Client: The target is inorganic pyrophosphatase: MRSTTVLHPWHGASYGKNAPQRVNALIEISQGSRTKYEIDKTTGLLKLDRVVYSSFHYPVNYGFIPQTLGLDGDPLDILVLCSQSIQPLCLVEATVIGNMQMIDSGEEDDKIIAVATKDPSVNHITSIEHLPPHFINELKNYFEQYKVLENKEVRIEDFQSKEIAFNVISDSIKLYQEKFAS

The starting binder is: MSPEERFLERIARAVKRVRKDGSKAFVEYQYRRAKRFADKNFSPEEAEAKMRLFRAAIEEAEEERRRRQ

Consultant: All structures and binding outcomes here are computed predictions, not measurements.

Client: What does p.Arg13Met + p.Lys24His + p.Lys40Leu do? Binder Arg13 lies against target Glu107 and salt-bridges Glu108, Lys24 grazes target Glu178, and Lys40 pairs with target Asp158.

Consultant: This mutant is predicted to bind far worse, so the starting design remains the current lead. Met13 rests against target Ile103 and Gly106 through Glu108, while His24 and Leu40 make no lasting contact. Losing positive charge near acidic residues probably hurts, though no single substitution can be blamed.

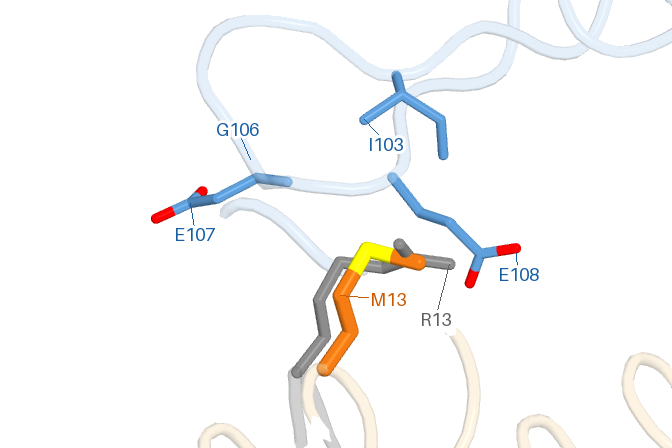
Binder p.Arg13Met (old side chain gray, new orange) is shown with target Ile103, Gly106, Glu107 and Glu108 (blue). The close-ups each come from a single predicted structure, whose polar contacts are dashed; the text follows the consensus of the predictions, so the two can differ.

Client: And p.Tyr29Val? That tyrosine, on the binder's second helix, sits against target Leu71 and Asp171.

Consultant: The modelled interaction gets stronger, making this the current lead. Valine keeps both partners, and binder Gln30 gains a hydrogen bond to target Glu108. A compact side chain may let the helix settle more comfortably.

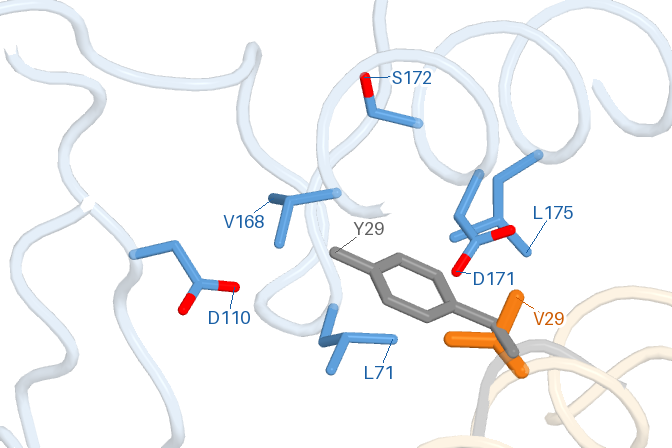
Binder p.Tyr29Val is shown with target Leu71, Asp171 and Leu175.

Client: What about p.Arg10Leu + p.Ala25Tyr + p.Arg36Tyr? Binder Arg10 pairs with target Glu108, Ala25 touches target Lys174, and Arg36 leans on target Ile164.

Consultant: It is predicted to bind worse than the current lead. Tyr25 hydrogen-bonds to target Asp171 and Tyr36 still meets Ile164, but Leu10 disengages. The lost salt bridge may outweigh the added aromatic packing.

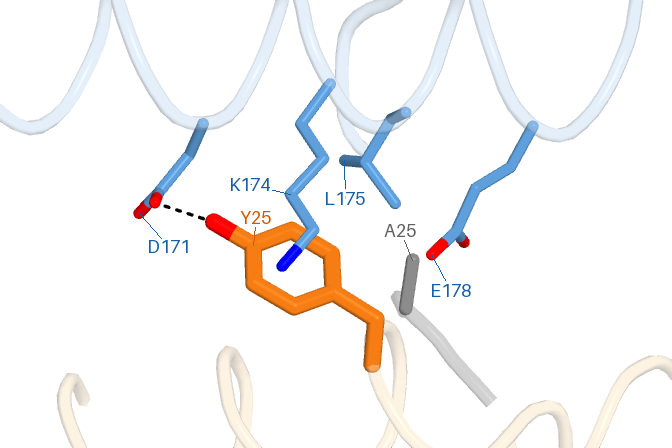
Binder p.Ala25Tyr appears beside target Asp171, Lys174, Leu175 and Glu178.

Client: How does p.Arg33Trp + p.Arg36Gln + p.Phe37Leu fare? On the binder's second helix, Arg33 touches target Leu71 and salt-bridges Glu108 and Asp110, Arg36 meets target Ile164, and Phe37 brushes target Glu157.

Consultant: The modelled interaction gets much weaker. No reliable arrangement of the complex emerges, so the new contacts are unknown. Removing Arg33 from its acidic partners is a plausible cause.

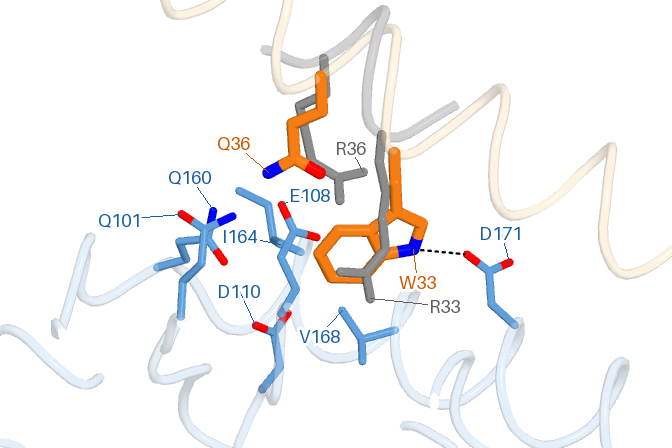
Binder p.Arg33Trp + p.Arg36Gln is shown with target Glu108, Asp110 and Ile164.

Client: And p.Arg13Tyr? In the current lead, this first-helix arginine lies against target Glu107 and Glu108, near the similarly charged target Arg155.

Consultant: The mutant is predicted to bind worse. Tyr13 keeps Glu107 and hydrogen-bonds to the backbone of target Leu71, but loses Glu108. Positive charge seems to suit this acidic patch despite Arg155, which also fits the methionine mutant.

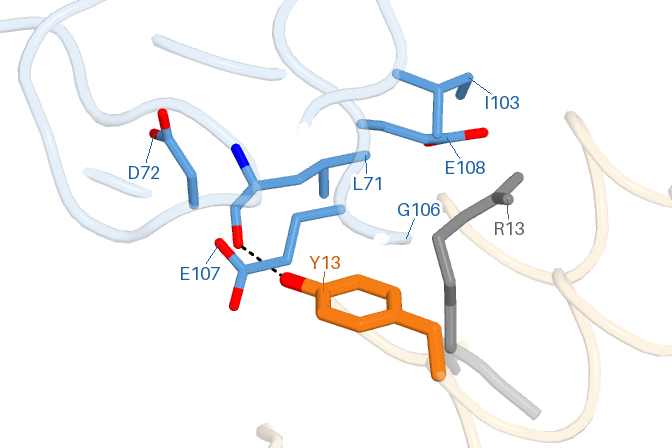
Binder p.Arg13Tyr appears with target Leu71, Glu107 and Glu108.

Client: What happens with p.Arg10Leu + p.Arg17Lys + p.Arg33Glu? Binder Arg10 pairs with target Glu108, Arg17 hydrogen-bonds to the backbone of target Leu71, and Arg33 bridges target Glu108 and Asp110.

Consultant: Predicted binding is far worse. Lys17 forms salt bridges with target Glu107 and Glu108, but Leu10 has no stable partner and Glu33 only skims target Gln101. Glutamate is probably repelled by the acids that arginine attracted.

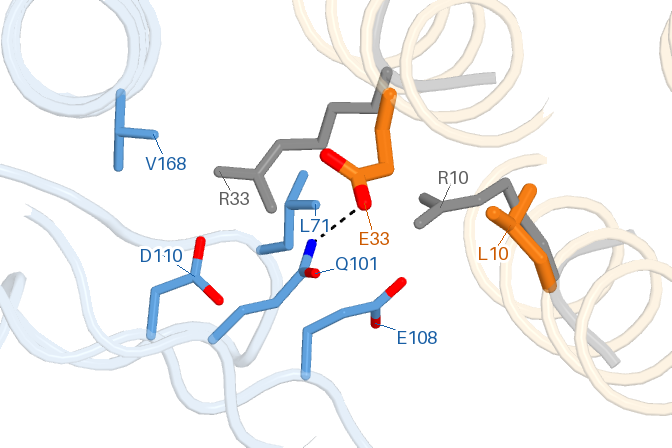
Binder p.Arg10Leu + p.Arg33Glu is shown with target Gln101, Glu108 and Asp110.

Client: What about p.Phe26Ala? That ring on the binder's second helix rests on target Leu71.

Consultant: The modelled interaction is essentially unchanged, and the current lead stays. Ala26 makes only glancing contacts, while binder Gln30 now meets Leu71. The ring appears dispensable.

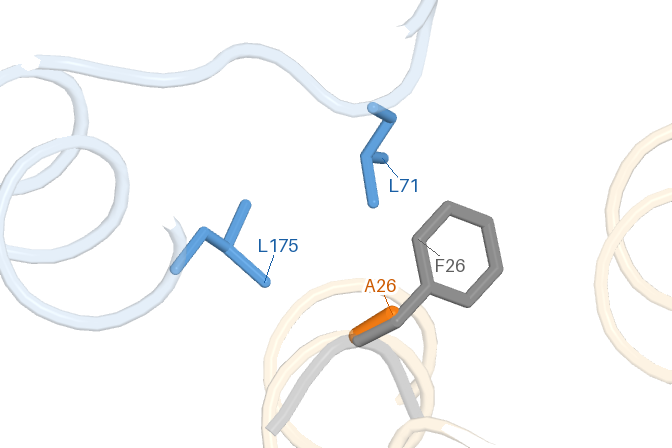
Binder p.Phe26Ala appears beside target Leu71 and Leu175.

Client: And p.Arg36Gln alone, where the binder's arginine leans on target Ile164?

Consultant: It is predicted to bind worse. Gln36 loses Ile164 and only brushes target Asn167. Arginine's long hydrocarbon stem probably covers the isoleucine in a way the shorter glutamine cannot.

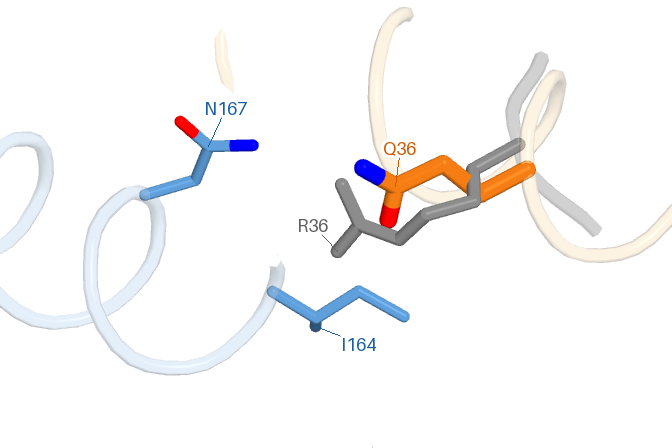
Binder p.Arg36Gln is shown with target Ile164 and Asn167.

Client: What does p.Arg33His do? It replaces the binder arginine contacting target Leu71, Glu108 and Asp110.

Consultant: The modelled interaction gets far weaker. His33 scarcely reaches those residues, and the salt bridges disappear. This substitution isolates the importance of position 33: histidine is shorter and mostly neutral, so it probably lacks both the reach and the charge.

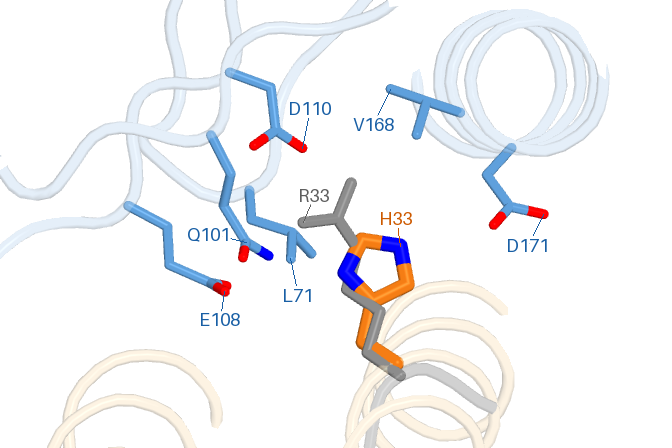
Binder p.Arg33His appears with target Leu71, Glu108, Asp110 and Asp171.

Client: How about p.Lys24Glu? This lysine, early in the binder's second helix, grazes target Glu178.

Consultant: It is predicted to bind about equally well and is not carried forward. Glu24 also just grazes Glu178, suggesting a position too peripheral for charge to matter much.

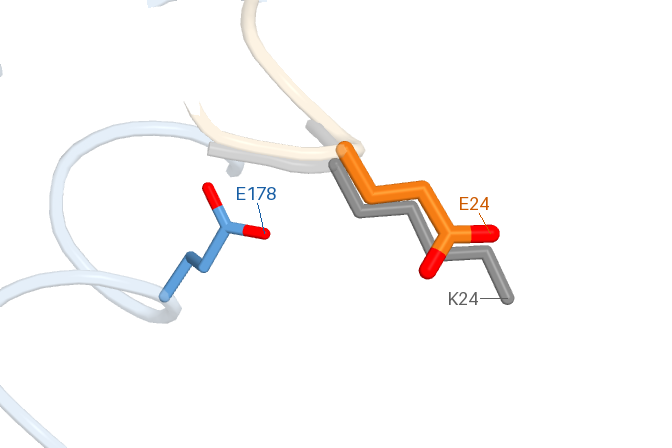
Binder p.Lys24Glu is shown beside target Glu178.

Client: And p.Glu9Gln + p.Arg32Lys + p.Arg33Asp? Binder Glu9 pairs with target Arg155, Arg32 with target Asp171, and Arg33 with target Glu108 and Asp110.

Consultant: This mutant is predicted to bind much worse. Its placement on the target is too uncertain to assign contacts. Aspartate at 33 would face other acids, a likely problem, though the other substitutions may contribute.

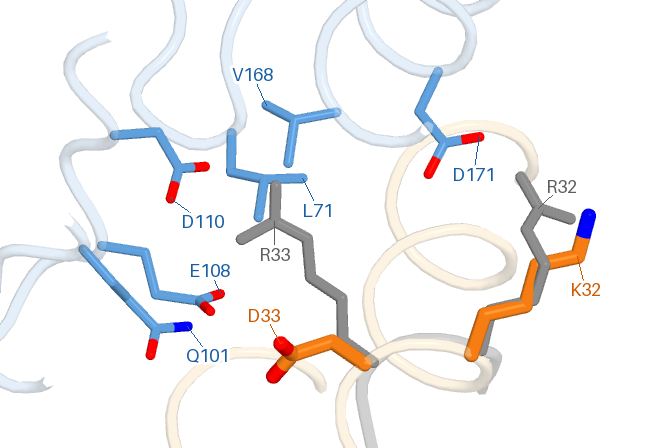
Binder p.Arg32Lys + p.Arg33Asp is overlaid on the earlier design's pose, with target Glu108, Asp110 and Asp171.

Client: What about p.Arg6Tyr + p.Glu9Asp + p.Arg33Phe? On the binder's first helix, Arg6 pairs with target Glu157 and Glu9 with target Arg155, while Arg33 holds target Glu108 and Asp110 from the second.

Consultant: The modelled interaction gets weaker. Tyr6 lies against target Ile103 and Gly106, Phe33 against target Gln101 and Glu108, and Asp9 loses contact. Aromatic packing and a new salt bridge from binder Arg13 to target Glu107 may only partly replace the lost charge pairs.

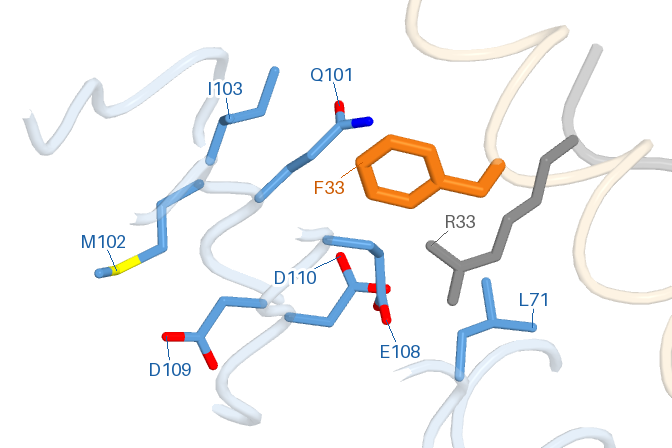
Binder p.Arg33Phe appears with target Gln101, Glu108 and Asp110.

Client: How does p.Glu9Ser + p.Arg10Gln + p.Lys16Arg fare? Binder Glu9 and Arg10 pair with target Arg155 and Glu108 respectively, and Lys16 skims target Glu107.

Consultant: It is predicted to bind worse. Arg16 gains a salt bridge to Glu107, but Ser9 disengages and Gln10 hardly reaches Glu108. The new pairing apparently cannot repay the losses earlier in the helix.

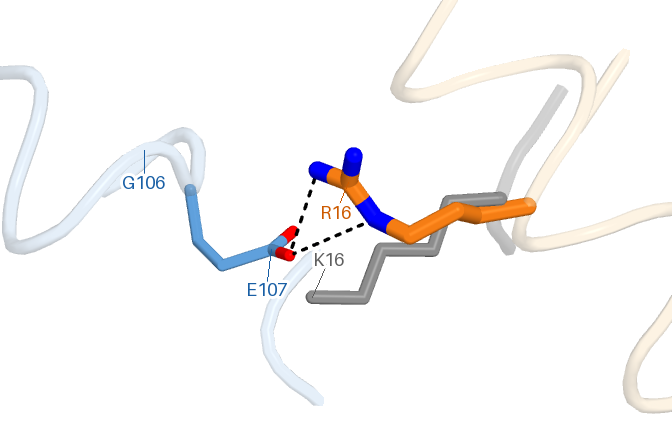
Binder p.Lys16Arg is shown with target Gly106 and Glu107.

Client: And p.Gln30Gly? This glutamine on the binder's second helix hydrogen-bonds to target Glu108.

Consultant: Predicted binding stays about level, so the current lead stands. Gly30 has no lasting contact, while binder Phe26 picks up target Leu69 and Leu175. The hydrogen bond may be worth little, or the added packing may offset its loss.

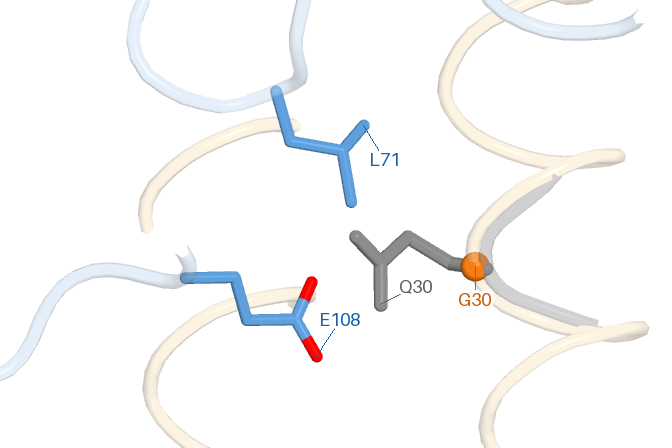
Binder p.Gln30Gly appears beside target Leu71 and Glu108.

Client: What does p.Arg17Lys + p.Phe26Leu + p.Arg65Trp do? Binder Arg17 hydrogen-bonds to the backbone of target Leu71, Phe26 rests on that leucine, and Arg65, on the third helix, has no regular target partner.

Consultant: This mutant is predicted to bind better and becomes the current lead. Lys17 keeps the hydrogen bond, lies against Leu71 and adds a salt bridge to target Glu107. Leu26 only brushes target Leu175, and Trp65 has no contacts that would explain a gain. Lys17 is the likeliest contributor, but no mutant isolates it.

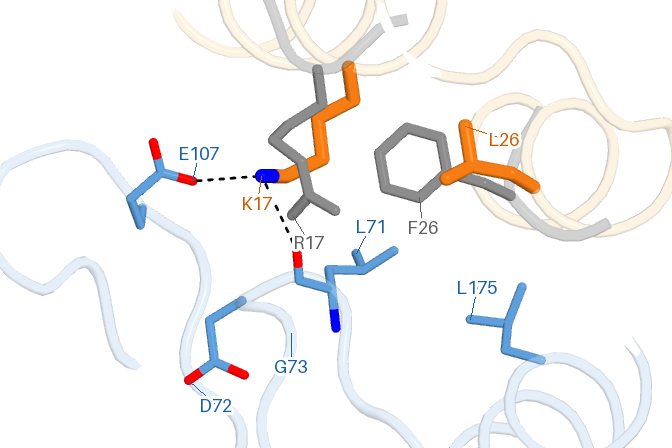
Binder p.Arg17Lys + p.Phe26Leu is shown with target Leu71, Glu107 and Leu175.

Client: Which design is best overall?

Consultant: The one carrying p.Arg17Lys + p.Phe26Leu + p.Tyr29Val + p.Arg65Trp. It is predicted to bind far better than the start, with a confidently modelled interface. Its sequence is: MSPEERFLERIARAVKKVRKDGSKALVEVQYRRAKRFADKNFSPEEAEAKMRLFRAAIEEAEEEWRRRQ

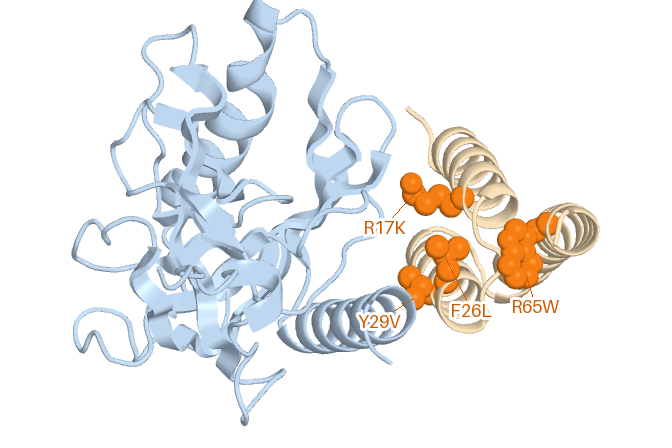
The final complex shows the target in pale blue and the binder in pale orange, with substituted side chains as orange spheres.

Client: What does this target want from a binder?

Consultant: The predictions favor long, positive side chains facing target Glu107, Glu108 and Asp110. Binder Arg33 is the clearest case, followed by Arg13, while support for Arg10 and Lys17 comes only from combined substitutions. They also favor compact, hydrophobic Val29 against target Leu71, and long Arg36 over target Ile164.

Around that core, the best design retains salt bridges from binder Arg6, Glu9, Arg32 and Lys40 to target Glu157, Arg155, Asp171 and Asp158 respectively, although their individual value is unresolved. Binder positions 24, 26 and 30 tolerate the substitutions tried. The predictions argue against replacing Arg33 with acidic or aromatic residues, and against trading established salt bridges for extra packing.